Mutating a minibinder against a prepilin peptidase-dependent pilin

The target was a prepilin peptidase-dependent pilin from Enterobacterales.

Target sequence: AILSAIGIPAYQRYIQKAAMTDMLQTMAPYKLAVELCVLDEGAPTGCEAGSKGIPTSGTSRYVSGVKVAKGVITLTGTQTLQGLAVALTPKANADGLTRWSRLCSSENATLVEVCQIL

Starting binder sequence: SEEKQKVYKEVRRALKRSKRLAKKRGLDDEIIEIFDELLKVVDDLINNPDAEIEEAYRTIQRLLFKIRDKLSERDRKIFKPGFRQILIKLHQFV

This is the structural model for those sequences.
């Protein structure tokens, strides 16, 4: 018998987008914690997991781990996002933290595309 | 929405408290003007709560940092709780 519906490309993309939304939601409290750290400290260089109010770890259905070093947040995907790593780098300038730079890394190009779009 | 507007009014109150503290501490008029600029941004959010907050949040973040950068180390500690409260409350809508 042939399994259907789960193998349909449009359905697979829908599932990947939902999983990426979970990753975006998981990263939000880390982004806030780093933004607060930068406001407090004046720079991201001392903003580490486990210090300055930054959580030591975190997981979700599609995120197996979160790391923070020098204000850079790194999330590792699992299940639907297996093989995806996302790094968020704070753009610090004279006026403070204004924007986040996202780097999406995976051998699976479809995951990179979904990560970059969202 | 009414929920967003309520939070924005809480942020305005926190900003007003911080501005009063700045005046009590005798801080420069330049700093007071930045607080007034912050209040204008928040008033715009209150008057149009369904608008996307992203640009306003980044503007508020930059202005708070600008004040922080002008403060002494002692005053940075004094203003820290209020500045953190403002960002925490707004971030829930970012």
């Amino acid at each position: 018998a042939i399994l259907s519906a789960i193998g349909i490309p449009a359905y697979q993309r829908y599932i990947q987008k939902a999983a990426m939304t979970d990753m975006l939601q998981t990263m939000a409290p880390y982004k806030l914690a780093v933004e607060l750290c930068v406001l407090d400290e004046g720079a991201p260089t001392g903003c580490e997991a486990g210090s300055k109010g930054i959580p030591t770890s975190g997981t979700s259905r599609y995120v197996s781990g979160v790391k923070v070093a020098k204000g850079v947040i790194t999330l590792t995907g699992t299940q639907t996002l297996q093989g995806l790593a996302v790094a968020l780098t704070p753009k610090a300038n004279a006026d403070g933290l204004t924007r986040w730079s996202r780097l999406c890394s995976s051998e699976n190009a479809t995951l990179v595309e979904v990560c970059q779009i969202l | 929405s009414e929920e967003k507007q309520k939070v924005y009014k809480e942020v305005r109150r926190a900003l007003k408290r911080s501005k009063r503290l700045a005046k009590k501490r005798g801080l420069d008029d330049e700093i007071i003007e930045i607080f007034d600029e912050l209040l204008k941004v928040v008033d715009d959010l209150i008057n149009n709560p369904d608008a996307e907050i992203e640009e306003a949040y980044r503007t508020i973040q930059r202005l708070l940092f600008k004040i922080r950068d002008k403060l002494s180390e002692r005053d940075r500690k004094i203003f820290k709780p209020g500045f953190r409260q403002i960002l925490i409350k707004l971030h829930q809508f970012v």

All structures and binding effects described here were computed, not measured.

Mutant 1. Introducing R62L+R84I+H91Y into the starting binder severely impaired predicted binding. Binder R62 had rested against target D95 and T98, R84 had formed a salt bridge with target D40, and H91 had lain against target A28 and L32. The mutant could not be placed reliably. Removing two positive charges near acidic residues may have hurt, as may the larger ring at 91.

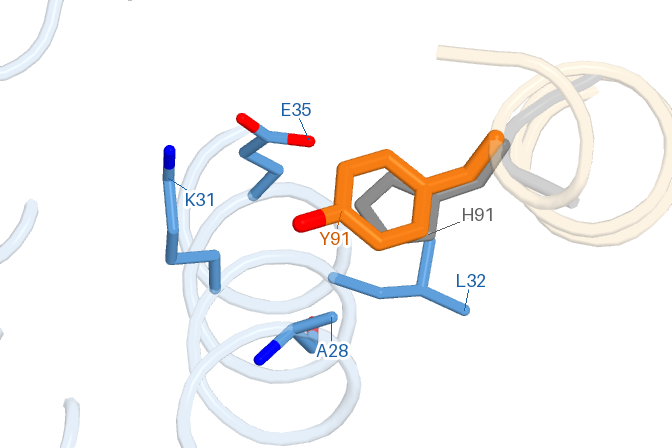
H91Y laid onto the earlier pose near target A28, K31, L32 and E35, with the old side chain gray, the new one orange and target residues blue. In every panel, a dashed line is a polar contact in that particular model; the discussion ignores those that don't recur across predictions.

Mutant 2. E55S+F83A+L87D probably bound far more loosely than the best design so far. Binder E55 had paired with target R99, F83 had grazed target L39, and L87 had covered target L36 and L39. No dependable complex emerged. Aspartate at 87 was a plausible culprit, since burying a charge against leucines is costly.

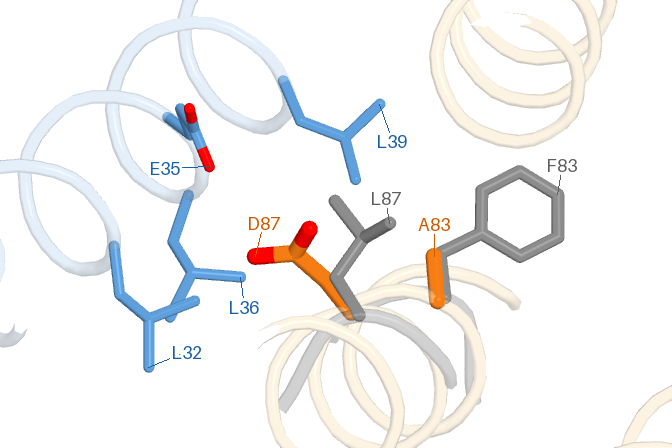
L87D+F83A laid onto the earlier pose near target L32, E35, L36 and L39.

Mutant 3. Predicted binding after E55R+L87N+I88V was on par with the best design so far, which was retained. Binder R55 lost the salt bridge to target R99, N87 kept only target L36, and V88 merely brushed target L32. Meanwhile, binder Y57 and F83 settled against target E35 and L39, respectively, perhaps compensating. The salt bridge from position 55 appeared dispensable.

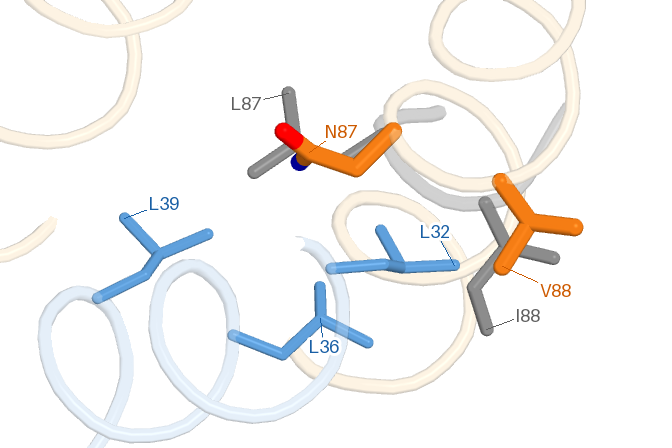
L87N+I88V near target L32, L36 and L39.

Mutant 4. Y57R+K80Y+R84T greatly weakened modelled binding, and the binder adopted a different pose. Binder Y57's hydrogen bond to target E35 disappeared, as did the salt bridges from K80 and R84 to target D40. Instead, binder Y80 lay across target L32 and L36 and hydrogen-bonded to E35, while T84 met target P29. Losing the polar anchors may have let the binder slide.

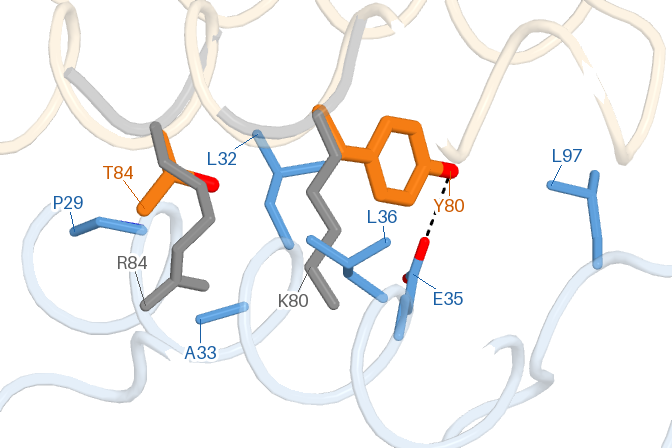
K80Y+R84T near target P29, L32, E35 and L36, with the old binder laid onto the new pose.

Mutant 5. F65N+R68L was predicted to be much looser than the best design so far. On the binder's third helix, F65 had nestled among target L39, G42, D95 and G96, while R68 had hydrogen-bonded to the backbone of target L39, D40 and E41. Asparagine offers little hydrophobic surface, and a leucine side chain cannot donate hydrogen bonds, which may explain why no reliable pose was found.

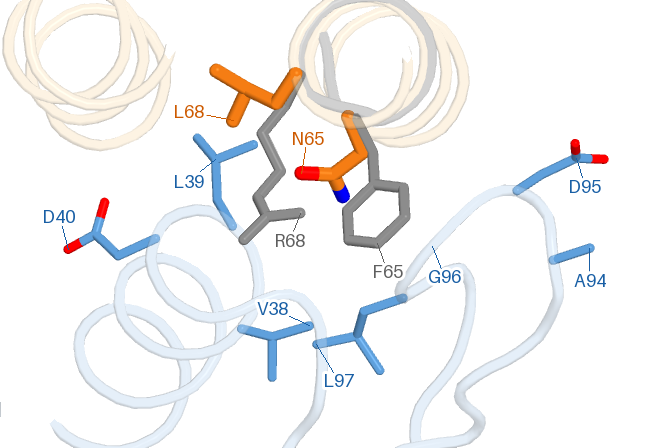
F65N+R68L laid onto the earlier pose near target L39, D40, D95 and G96.

Mutant 6. Computed binding after Q61T+F65Y+L87Y was far worse than for the best design so far. Binder T61, like Q61, made only glancing contact. Y65 hydrogen-bonded to the backbone of target L39 but lost target G42 and D95. Y87 spread along the target helix and hydrogen-bonded to its E35, while binder R58 lost its salt bridge to that residue. The new hydrogen bonds apparently did not make up for the disruption.

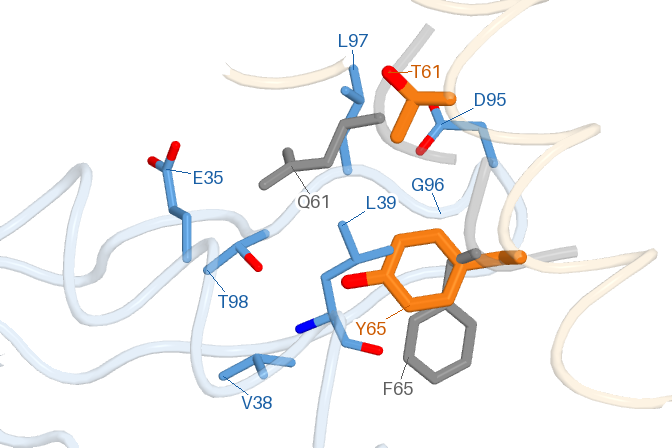
F65Y+Q61T near target E35, L39, G96 and L97.

Mutant 7. F83L+R84N, on the binder's fourth helix, boosted predicted binding and became the best design so far. Binder L83 skimmed target L39, as phenylalanine had. N84 stayed against target L36 and replaced the salt bridge to target D40 with a hydrogen bond, and binder H91 gained a hydrogen bond to the backbone of target A28. The smaller side chains may have let the helix seat better, though neither mutation was tested alone.

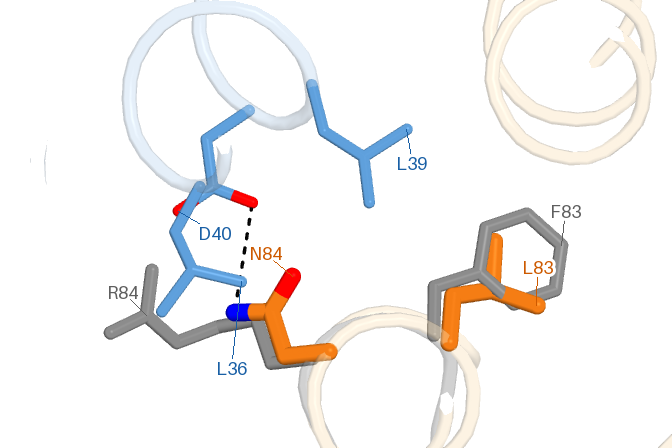
R84N+F83L near target L36, L39 and D40.

Mutant 8. F65L+L87K probably bound far more weakly than the best design so far and yielded no trustworthy pose. Binder F65 had filled the space among target V38, L39, G42, D95 and G96, and L87 had contacted target L36. Leucine at least kept position 65 hydrophobic, whereas lysine brought a charge to a nonpolar patch, making L87K the likelier problem.

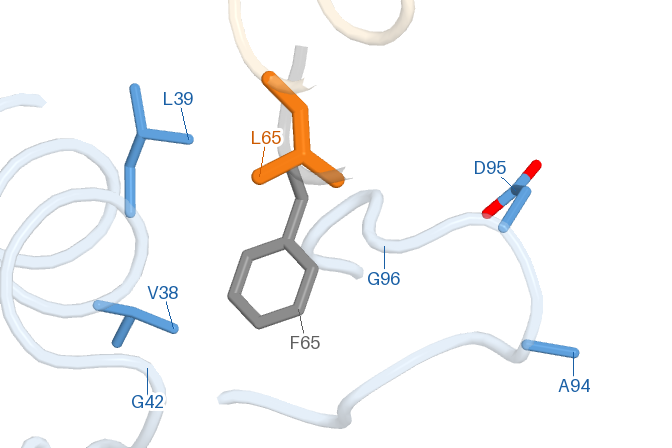
F65L near target V38, L39, G42, D95 and G96.

Mutant 9. Modelled binding after L83Y+N84W+H91I fell far below that of the best design so far, and the complex became uncertain. Binder L83 had been at the edge of target L39, while N84 and H91 had hydrogen-bonded to target D40 and A28, respectively. Isoleucine could not reproduce the histidine's bond, and two bulky aromatics may have crowded the target helix.

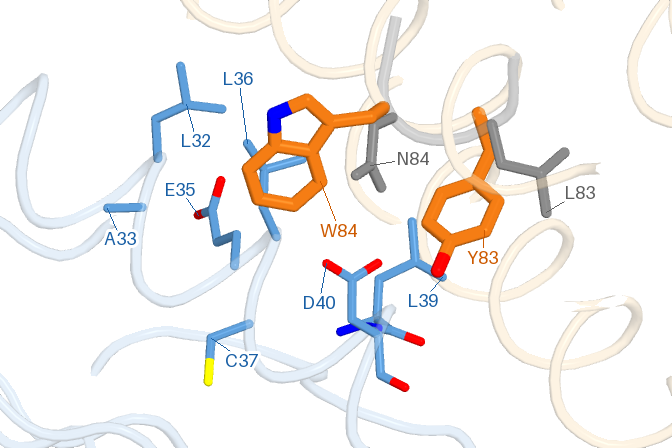
N84W+L83Y laid onto the earlier pose near target L36, L39 and D40.

Mutant 10. Q61N+R62A+N84R left predicted binding essentially unchanged and was not carried forward. Binder N61 and A62 loosened their contacts with target L97 and D95, respectively, while R84 restored the salt bridge to target D40. Position 62 therefore seemed not to require arginine, and either asparagine or arginine could serve at 84.

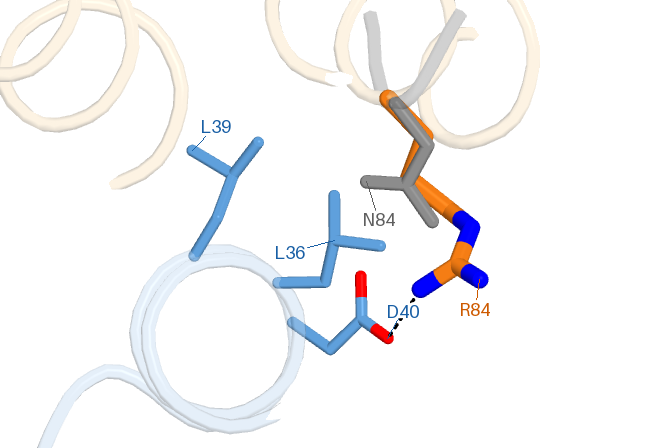
N84R near target L36, L39 and D40.

Mutant 11. L64Y+F65M+R68Q was expected to bind much more loosely than the best design so far. Binder Y64 preserved the contact with target L39, but M65 reached only target L39 and G96, and Q68 lost the arginine's backbone hydrogen bonds. The hydrogen bonds from binder Y57 and H91 also vanished, suggesting that the disturbance spread across the interface.

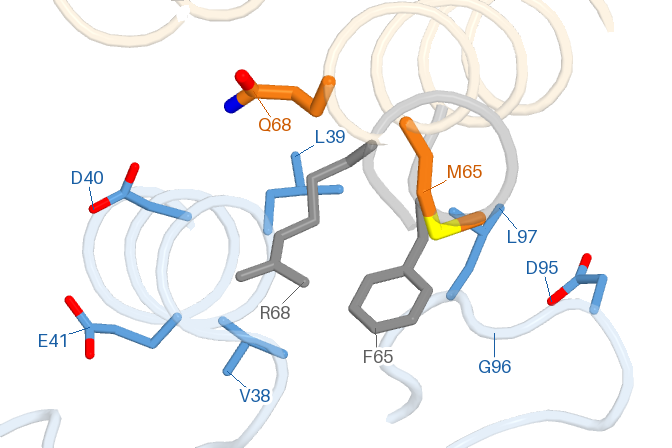
F65M+R68Q near target V38, L39, D40, E41 and G96.

Mutant 12. Computed binding after F65W+R68K+K80P was far poorer than for the best design so far, with no credible pose. The mutations removed binder F65's fit beside target L39, R68's backbone hydrogen bonds and K80's salt bridge to target D40. Lysine retains arginine's charge but lacks its broad hydrogen-bonding group. Tryptophan may also have been too large, and proline may have distorted the helix.

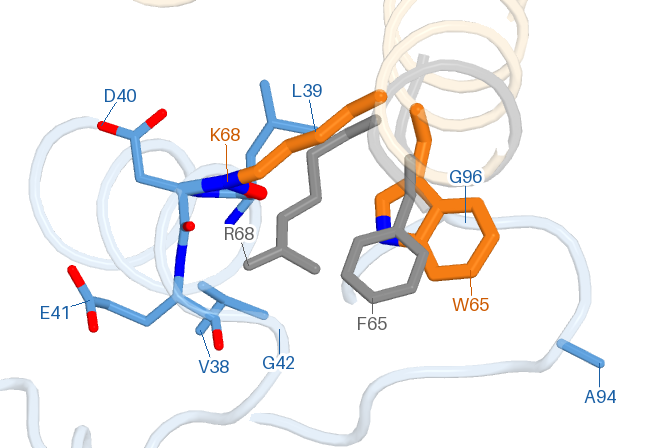
F65W+R68K near target L39, D40, E41, G42 and G96.

Mutant 13. R58I+F65L did not appreciably alter predicted binding and was set aside. Binder I58 gave up the salt bridge to target E35, but escaped the like charge of target K31 and leaned against target L97 and R99. L65 retained target V38, L39 and G96, and binder E55 paired with target R99. Leucine was thus acceptable at 65 in this setting, adding to the suspicion of L87K in mutant 8.

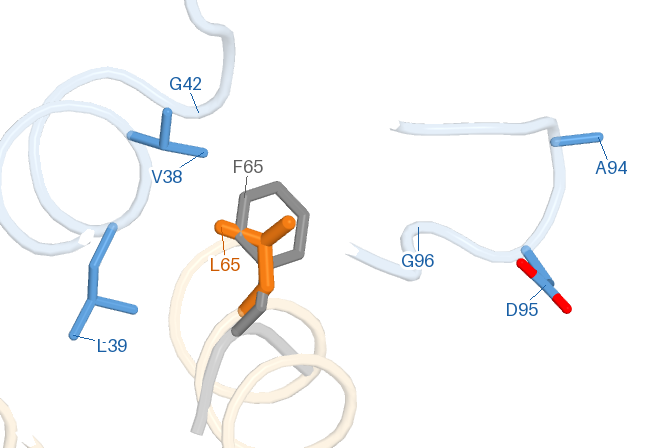
F65L near target V38, L39, G42, A94, D95 and G96.

Mutant 14. Q61R+L64W+L87Y was probably much weaker than the best design so far. Binder Q61, L64 and L87 had rested against target L97, L39 and L36, respectively. All three side chains grew, and the mutant could not be positioned with confidence. Crowding was a reasonable explanation, consistent with the other L87Y combination in mutant 6.

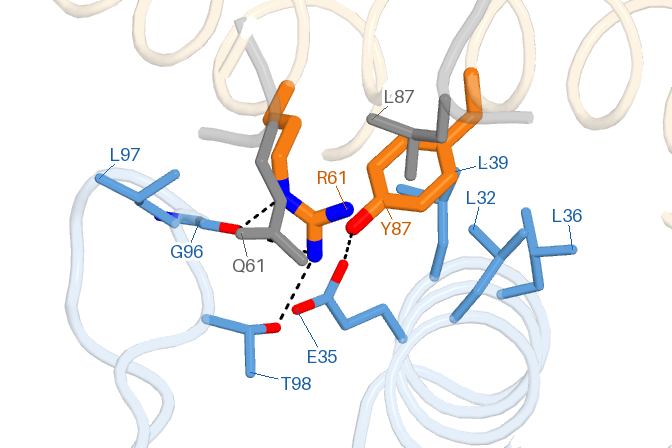
L87Y+Q61R near target E35, L36, L39 and L97.

Mutant 15. Predicted binding after I34L+A51V+D69N was better than for the best design so far, and all three mutations were carried forward. Binder positions 34, in the second helix, and 51, in a loop, had no lasting target contact before or after. N69 newly brushed target A94. The contacts did not explain the gain, although removing a negative charge near the target's D95 loop might have helped.

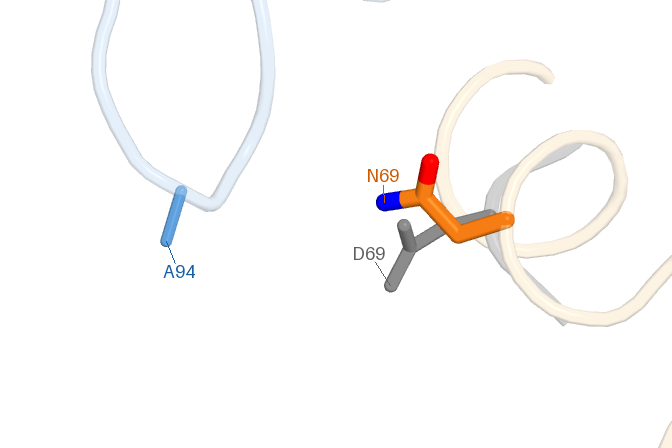
D69N near target A94.

Mutant 16. R68H+K80A+I88M sharply reduced modelled binding and left the pose unresolved. Binder R68 had bonded to the backbone at the end of the target helix, K80 had paired with target D40, and I88 had contacted target L36. Histidine is shorter than arginine and mostly neutral, and alanine cannot form a salt bridge, so both holds around target D40 were probably lost.

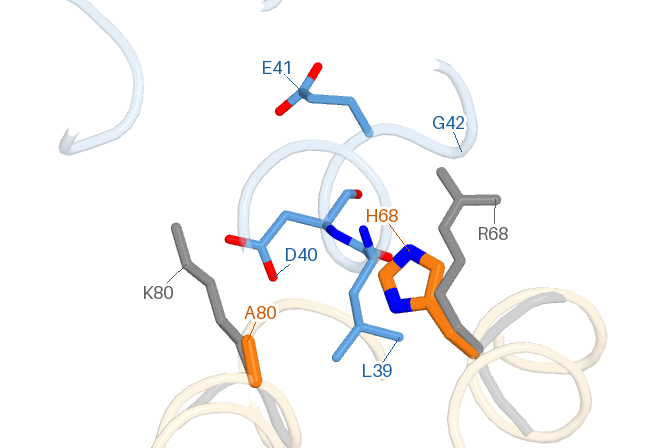
R68H+K80A laid onto the earlier pose near target L39, D40, E41 and G42.

Mutant 17. Q61N+R62M was probably indistinguishable in binding from the best design so far, which stayed in place. Binder N61 gained a hydrogen bond to the backbone of target L97, and M62 lay against target D95 as arginine had. Extra contacts from binder Y57, R58 and F65 brought no clear benefit. As in mutant 10, position 62 did not appear to need a charge.

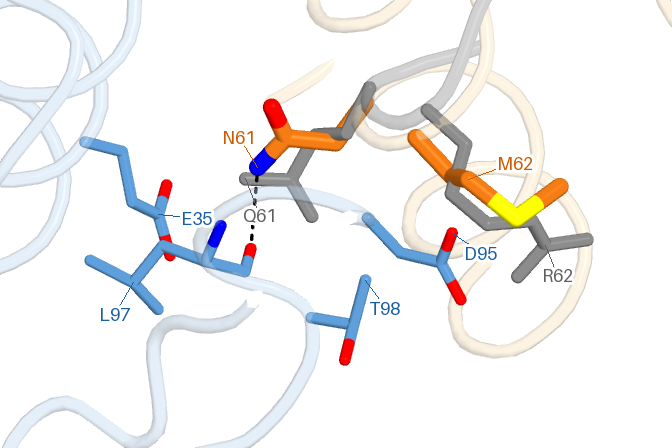
Q61N+R62M near target E35, D95, L97 and T98.

Mutant 18. Computed binding after R68E+H91T was far worse than for the best design so far, and no convincing complex formed. Glutamate could not donate binder R68's hydrogen bonds and would likely be repelled by target D40 and E41. Threonine may have been too short to replace binder H91 against target A28 and L32.

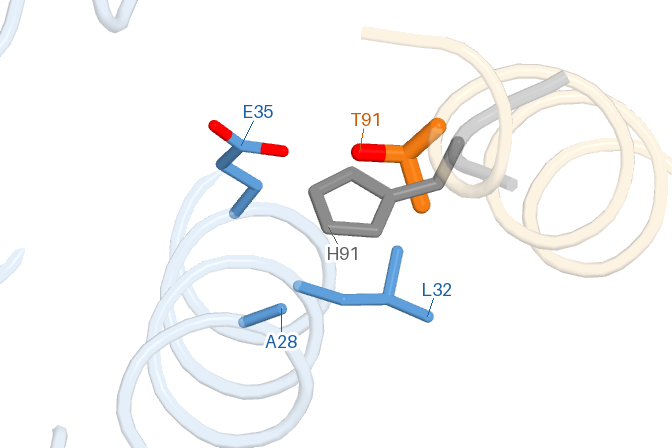
H91T laid onto the earlier pose near target A28, L32 and E35.

Mutant 19. K80V+L87P heavily impaired predicted binding, again without a dependable pose. Valine removed binder K80's salt bridge to target D40. Proline replaced binder L87, which had contacted target L36, and probably disrupted the fourth helix because it lacks a backbone amide hydrogen.

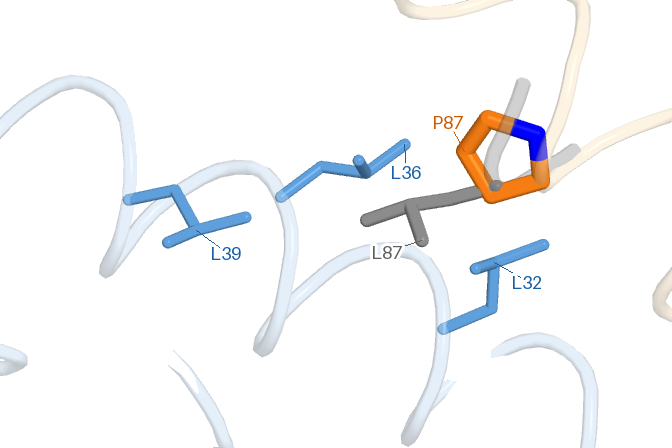
L87P near target L32, L36 and L39.

The best design overall was mutant 15, carrying I34L+A51V+D69N+F83L+R84N. It had a confidently modelled interface and was predicted to bind better than the starting binder.

Final binder sequence: SEEKQKVYKEVRRALKRSKRLAKKRGLDDEIIELFDELLKVVDDLINNPDVEIEEAYRTIQRLLFKIRNKLSERDRKIFKPGLNQILIKLHQFV

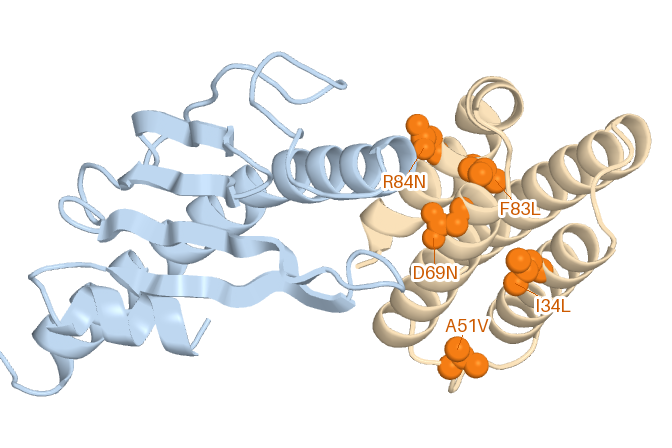
The final complex, with the target pale blue, the binder pale orange and side chains that differ from the start shown as orange spheres.

The predictions favored a binder that covered the target's helical L32, L36 and L39 with moderately sized, uncharged side chains, as binder L64, L87, I88 and H91 did. Binder F65 occupied the space between that helix and the target's D95–G96 loop, and leucine also served there in one combination.

Around this patch, the predictions favored polar anchors: binder R68 against the backbone of target L39 to E41, K80 and either asparagine or arginine at 84 against target D40, Y57 against target E35, and H91 against the backbone of target A28. Every mutant that replaced R68, K80 or H91 fared far worse, although other mutations always accompanied those changes. Binder positions 55, 58 and 62 were more forgiving, and 61 accepted asparagine.

The computed results argued against a charge at binder position 87, bulky aromatics at 64, 84 or 87, prolines in the fourth helix, and an acidic side chain facing target D40 and E41.